# Substitutions in a nanobody designed against a DUF1905 protein

The target is a DUF1905 domain-containing protein from *Saccharomonospora*.

Target sequence: MITEFDARLWVWDPERRDSWMFATLPEDLAEDIRALAGPRRGFGSSRVRVGIGATRWSTSVFPDRTRGYLLPVKRAVRRAEGLRPGDVATVSLELLEL

Starting nanobody, numbered sequentially along the chain: DVQLVESGGGLVQPGGSLRLSCAASESIDDDDIMAWYRQGPGEQRELVAVIITEPLTFYADSVKGRFTISRDNAKNMVYLLMSNLRPEDTAVYYCNRIDDGPWGQGTQVTVSS

All structures and effects on binding described here are computational predictions, not laboratory measurements.

## Trial 1: F58S and Y59Q

F58S with Y59Q is predicted to be unfavorable for binding. In the binder's CDR2, Phe58 lies against target Phe43 and Phe62, whereas serine reaches only Phe43. Position 59 grazes Phe43 before and after, so the lost aromatic contact is the likelier cause. The starting design remains the parent sequence.

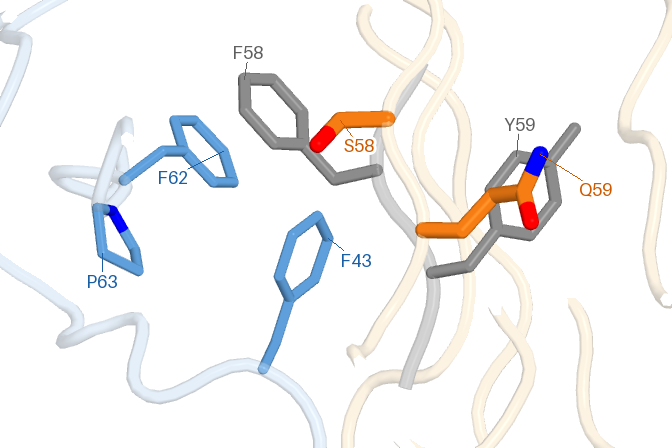
F58S and Y59Q near target Phe43 and Phe62, with old side chains in gray, new ones in orange and target residues in blue. Dashes in these pictures mark polar contacts in a single prediction; the text goes by what most predictions agree on, which may be fewer bonds.

## Trial 2: D31V and V50I

The next pair, D31V and V50I, hurts predicted binding. Asp31 in CDR1 forms a salt bridge with target Arg75 and hydrogen bonds to the helical backbone of Arg75 and Ala76. Valine can do neither and makes no stable contact. Binder Ile50 also loses the contact Val50 has with target Phe62, so either substitution may contribute.

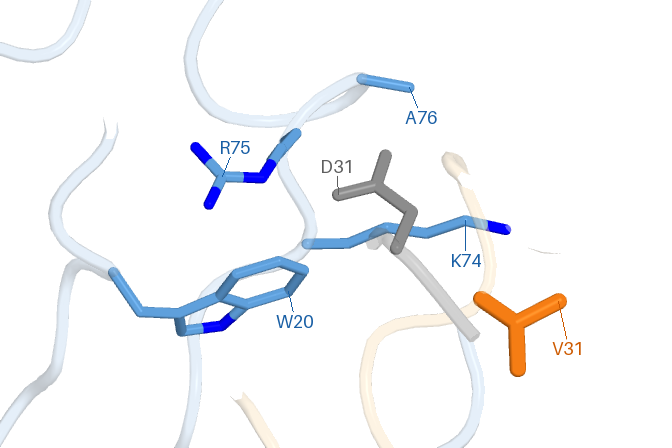
D31V beside target Lys74, Arg75 and Ala76.

## Trial 3: I33Y and T53M

The binder bearing I33Y and T53M underperforms the parent sequence in the prediction. Tyr33 in CDR1 keeps isoleucine's contacts with target Trp20 and Pro72 and adds a hydrogen bond to Thr59. Met53 in CDR2 retains target Trp20 and reaches Trp12. These gains do not explain the decline, although binder Asp30 now approaches target Asp18, which may repel it.

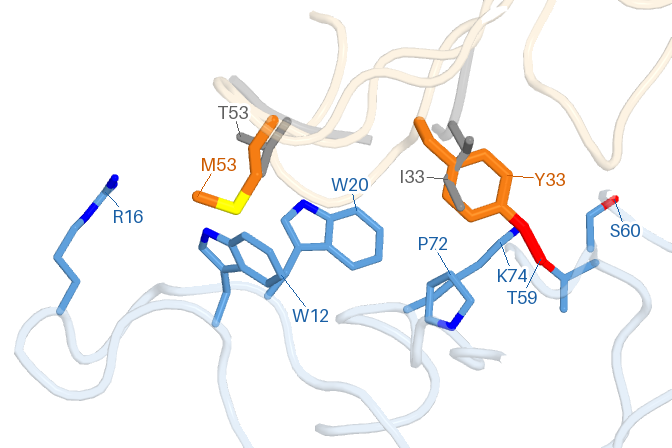
I33Y and T53M with target Trp12, Trp20, Thr59 and Pro72.

## Trial 4: P55D and Y59R

With P55D and Y59R, predicted binding holds about level. Binder Pro55 has no persistent contact at this stage, while Asp55 forms a salt bridge with target Arg16. Binder position 59 still only skims target Phe43. The new charge pair brings no evident net benefit, and neither substitution is kept.

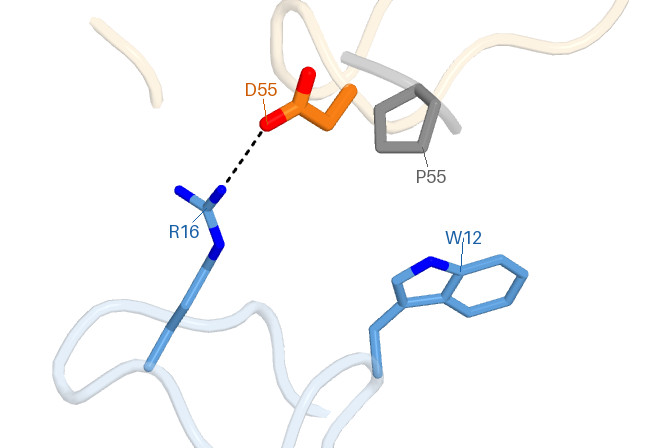
P55D near target Trp12 and Arg16.

## Trial 5: D99H and D100E

In the D99H, D100E mutant, modelled binding is roughly preserved. In CDR3, His99 keeps aspartate's contact with target Ser58 and adds Thr59, while Glu100 gives up a marginal approach to target Arg47. These small changes appear to matter little, and the parent sequence stands.

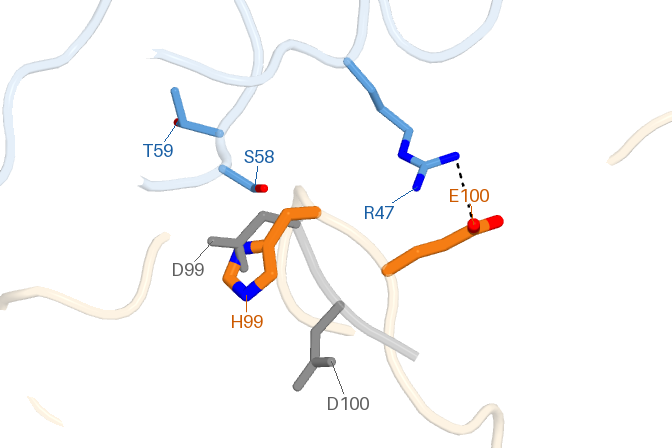
D99H and D100E with target Arg47, Ser58 and Thr59.

## Trial 6: I52N and Y59W

I52N with Y59W is predicted to be strongly unfavorable. Ile52 in CDR2 sits among target Trp20, Phe22 and Phe62, an aromatic cluster that would plausibly suit a polar amide poorly. The variant cannot be placed reliably on the target, however, so its contacts are unknown, and tryptophan at the binder's peripheral position 59 may share the blame.

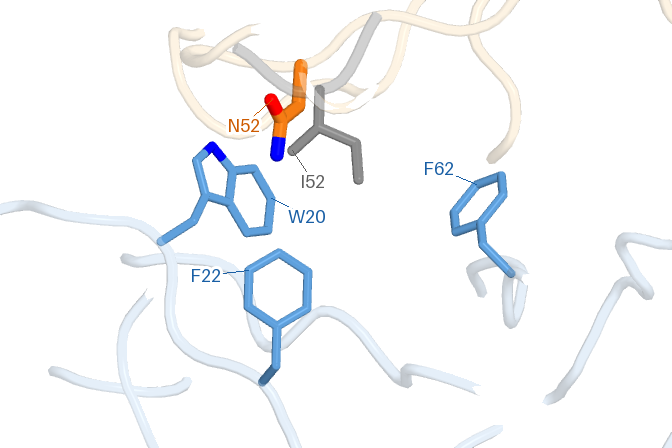
I52N laid onto the parent's pose, with target Trp20, Phe22 and Phe62.

## Trial 7: F58N and Y59N

Taken together, F58N and Y59N hurt computed binding. Like serine, asparagine at binder position 58 keeps target Phe43 but loses Phe62, while position 59 stays at the margin. The repeated pattern suggests that a small polar group cannot replace the phenyl ring here.

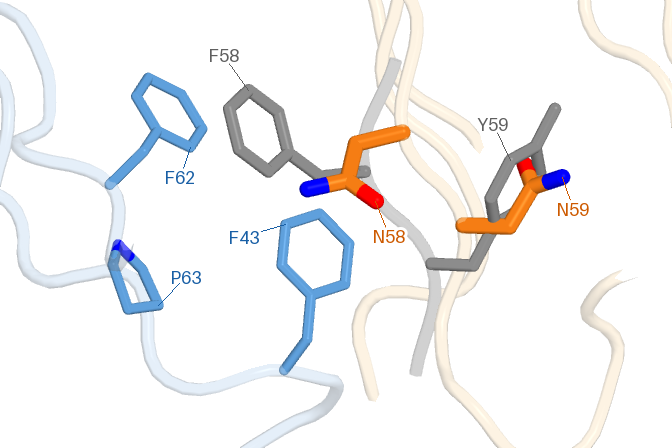
F58N and Y59N near target Phe43 and Phe62.

## Trial 8: I52F and T53S

The binder bearing I52F and T53S is predicted to outperform the parent sequence. Its Phe52 retains target Trp20, Phe22 and Phe62 and extends to Pro72, while its Ser53 largely withdraws from Trp20. Binder Glu54 gains a backbone hydrogen bond to target Arg16, and binder Phe58 reaches target Trp12. Better filling of the aromatic cluster is a plausible reason, though neither substitution is tested alone. Both are carried forward.

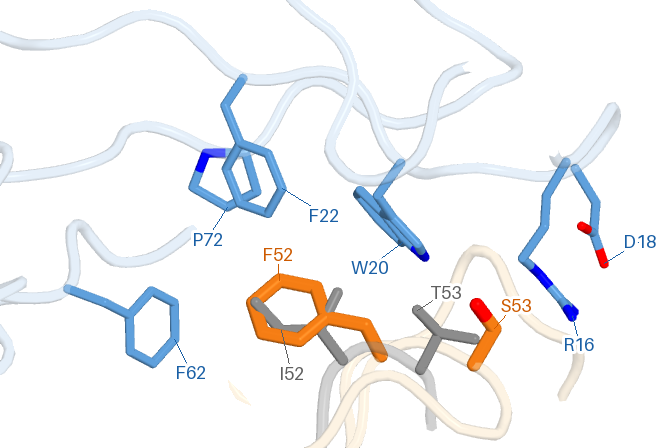
I52F and T53S among target Trp20, Phe22, Phe62 and Pro72.

## Trial 9: I33L and F52V

With I33L and F52V, predicted binding worsens sharply. Binder Leu33 preserves the contacts with target Trp20 and Pro72, but binder Val52 meets only Trp20, losing Phe22, Phe62 and Pro72. Valine is hydrophobic but probably too short to span the cluster.

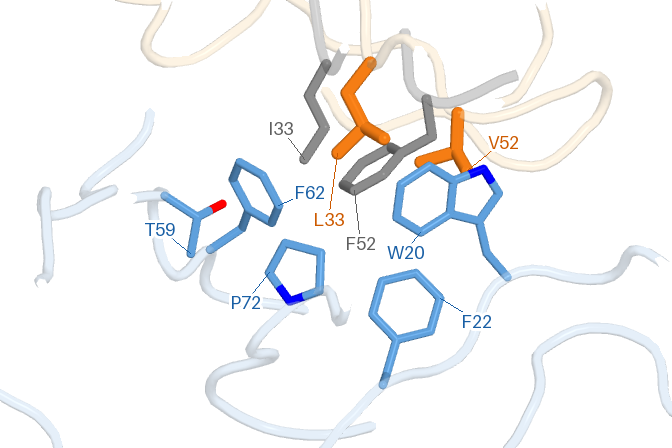
I33L and F52V with target Trp20, Phe22, Phe62 and Pro72.

## Trial 10: L56P and N96Y

In the L56P, N96Y mutant, modelled binding is enhanced. Pro56 in CDR2 keeps leucine's contacts with target Trp12 and Phe22 but not Trp20, and its neighbor Pro55 now rests against Trp12. Consecutive prolines may stiffen the loop in a suitable shape.

Position 96 in CDR3 only brushes target Arg47 with either residue, but binder Asp99 gains hydrogen bonds to target Arg47 and Thr59, so either loop could supply the benefit. Framework contacts with target Arg41 are lost. Both substitutions enter the parent sequence.

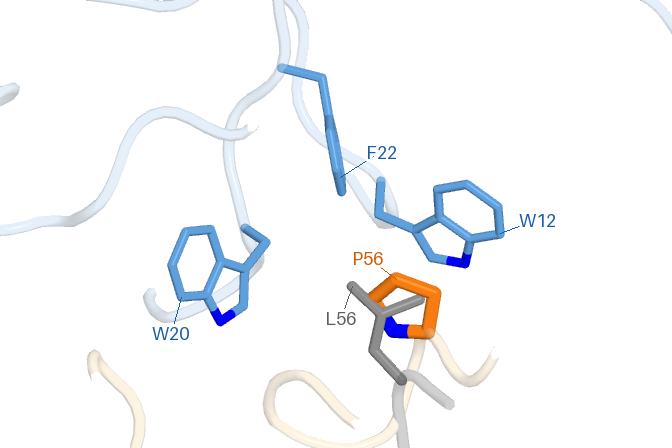
L56P beside target Trp12, Trp20 and Phe22.

## Trial 11: P56S and D99E

P56S with D99E is computed to be highly unfavorable. Binder Ser56 loses target Phe22 and scarcely reaches Trp12, which binder Pro55 also releases. In CDR3, Glu99 keeps the salt bridge to target Lys74 but not the hydrogen bond to Thr59. Loss of nonpolar cover over target Trp12 and Phe22 probably matters, though the longer acid may add to the cost.

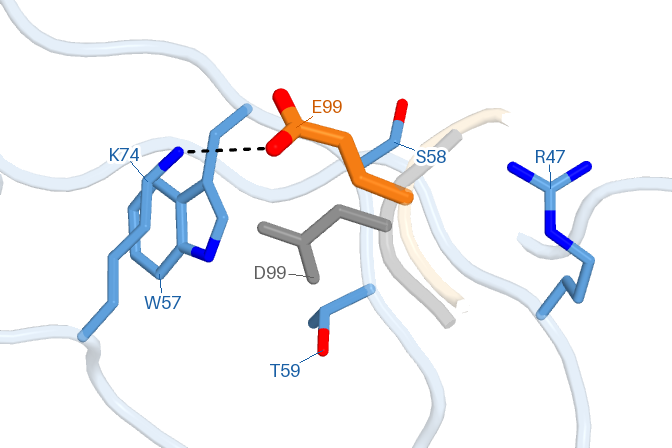
D99E with target Arg47, Ser58, Thr59 and Lys74.

## Trial 12: F52I and D99H

The next pair, F52I and D99H, hurts predicted binding. Binder Ile52 meets the same target residues as phenylalanine and adds a backbone hydrogen bond to target Trp20. Binder His99 touches target Ser58 but forfeits the bonds to Arg47, Thr59 and Lys74. Histidine may have been tolerated in trial 5 because Asp99 had not yet formed those bonds, but the reversal at position 52 could also contribute.

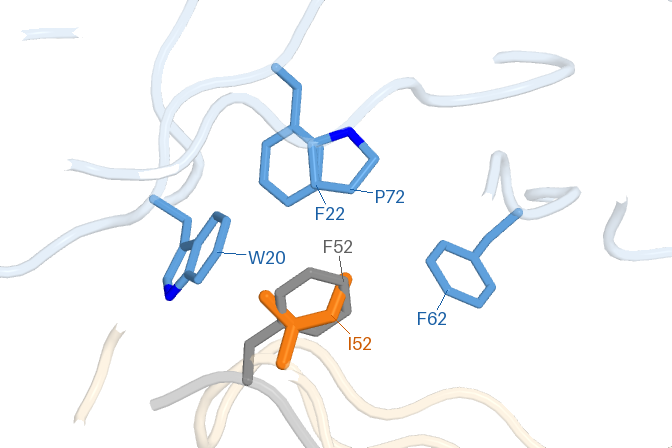
F52I among target Trp20, Phe22, Phe62 and Pro72.

## Trial 13: P56F and F58T

The binder bearing P56F and F58T falls below the parent sequence in the prediction. Its Phe56 keeps target Trp12 and Phe22 and adds Trp20, but its Thr58 retains only Phe43. Binder positions 55 and 58 both lose target Trp12, suggesting that a ring at position 56 does not make up for disturbing its neighbors.

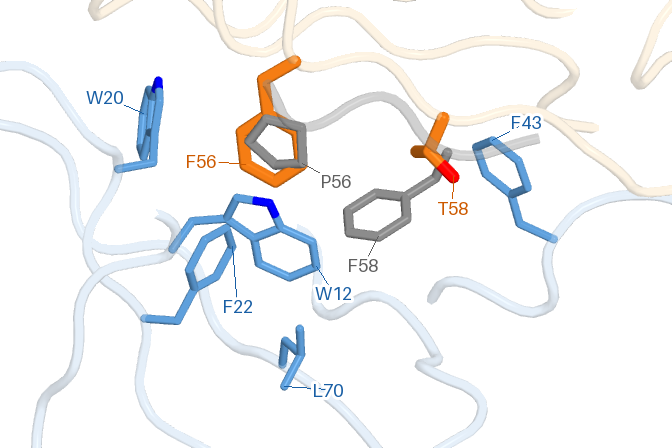
P56F and F58T with target Trp12, Trp20, Phe22 and Phe43.

## Trial 14: S53G and E54G

With S53G and E54G, predicted binding improves. Binder Ser53 is already marginal, and Glu54 gives up its backbone hydrogen bond to target Arg16, leaving both glycines in light contact with target Asp18 and Trp20. Glycine may ease the CDR2 turn, and removing an acid near target Asp18 may reduce repulsion. Framework Glu43 and Glu46 also re-engage target Arg41. Both substitutions are carried forward.

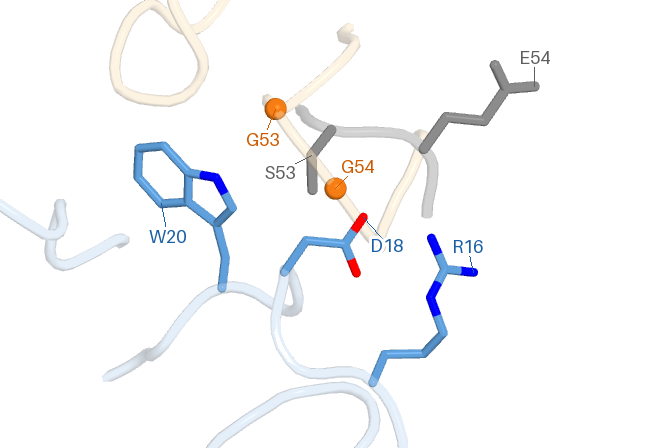
S53G and E54G near target Arg16, Asp18 and Trp20.

## Trial 15: G53F and P56F

In the G53F, P56F mutant, modelled binding is greatly diminished. Binder Phe53 presses against target Asp18 and Trp20, while binder Phe56 keeps target Trp12 but loses Phe22. The backbone hydrogen bond from binder Asp30 to target Trp20 disappears, as do framework contacts with target Arg41. Bulky rings in this compact turn may shift the whole binder.

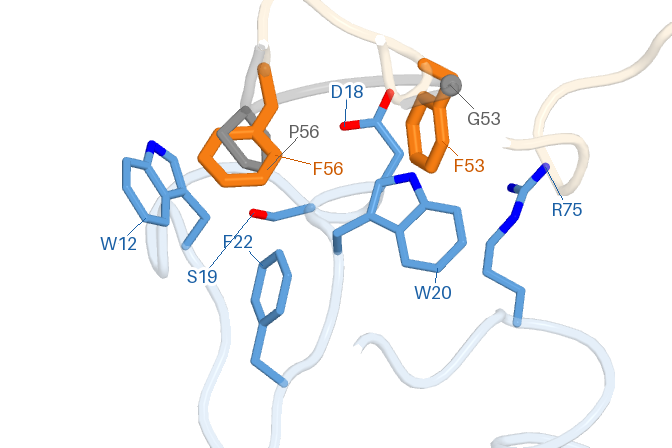
G53F and P56F with target Trp12, Asp18, Trp20 and Phe22.

## Trial 16: D30W and F58W

D30W with F58W is predicted to be unfavorable. In CDR1, Trp30 trades the backbone hydrogen bond to target Trp20 for one to Asp18 and lies against Asp18, Trp20 and Arg75. Binder Trp58 adds target Phe22 and Leu70 to its existing partners, but binder Phe52 loses target Phe62. The larger rings may crowd a surface that is already well filled.

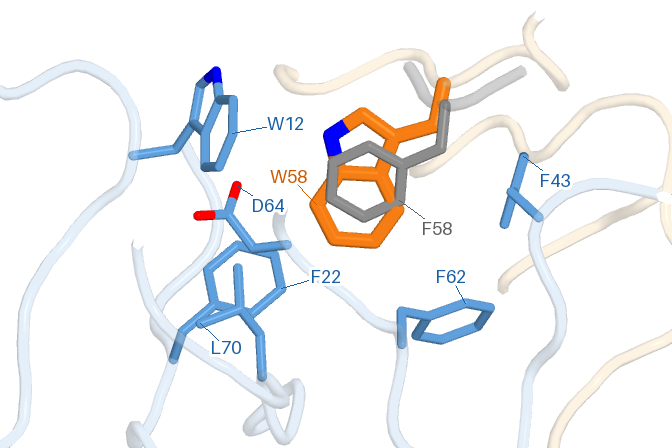
F58W among target Trp12, Phe22, Phe43, Phe62 and Leu70.

## Trial 17: F52P and P55A

Together, F52P and P55A severely hurt computed binding. Binder Pro52 retains only target Trp20, as valine does in trial 9. In the parent sequence, Pro55 now nestles against target Trp12, Asp13, Arg16, Asp18 and Ser19. Alanine lies against only Arg16, although its backbone bonds to Asp18 and Trp20. Both substitutions probably loosen the fit.

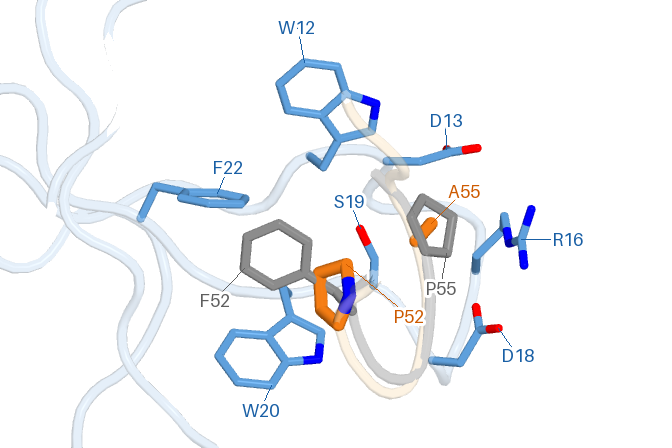
F52P and P55A with target Trp12, Arg16, Asp18, Trp20 and Phe22.

## Trial 18: I33V and Y96V

The binder bearing I33V and Y96V is predicted to underperform the parent sequence. Its shorter Val33 keeps target Trp20 but loses Pro72, and its Val96 gives up a faint contact with target Arg47. Reduced packing at position 33 is a plausible cause, though an indirect effect on CDR3 is not excluded.

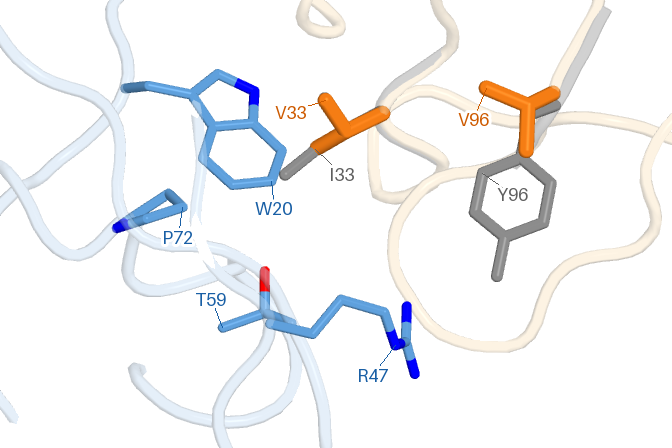
I33V and Y96V near target Trp20, Arg47 and Pro72.

## The design with I52F, T53G, E54G, L56P and N96Y

The best design is that of trial 14, which builds on trials 8 and 10. It is predicted to bind far better than the starting nanobody, and its interface is modelled with confidence.

Final sequence: DVQLVESGGGLVQPGGSLRLSCAASESIDDDDIMAWYRQGPGEQRELVAVIFGGPPTFYADSVKGRFTISRDNAKNMVYLLMSNLRPEDTAVYYCYRIDDGPWGQGTQVTVSS

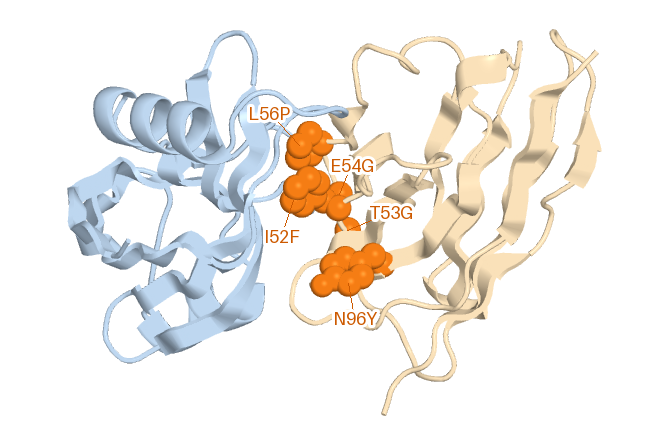
The final complex, with the target in pale blue, the binder in pale orange and side chains that differ from the start as orange spheres.

## What the predictions favor

The predictions favor a binder that covers target Trp12, Trp20, Phe22, Phe43 and Phe62 with closely fitted hydrophobic side chains. CDR2 carries most of this interface through phenylalanines at 52 and 58 and prolines at 55 and 56, with glycines at 53 and 54 in the turn. Binder Ile33, Leu47 and Val50 complete the nonpolar surface.

Around it, the favored design sets acidic residues against basic ones: binder Asp31 by target Arg75, binder Asp99 by target Lys74, and framework Glu43 and Glu46 by target Arg41. Binder positions 59 and 96 make little direct contact.

Because substitutions come in pairs, preferences at single positions remain inferences. In the binder, the predictions argue against small or polar residues at 52 and 58, serine or phenylalanine at 56, bulky residues at 53, and replacing Ile33, Asp31 or an engaged Asp99. Added size alone is not favored, since tryptophans at 30 and 58 touch more of the target yet lower predicted binding.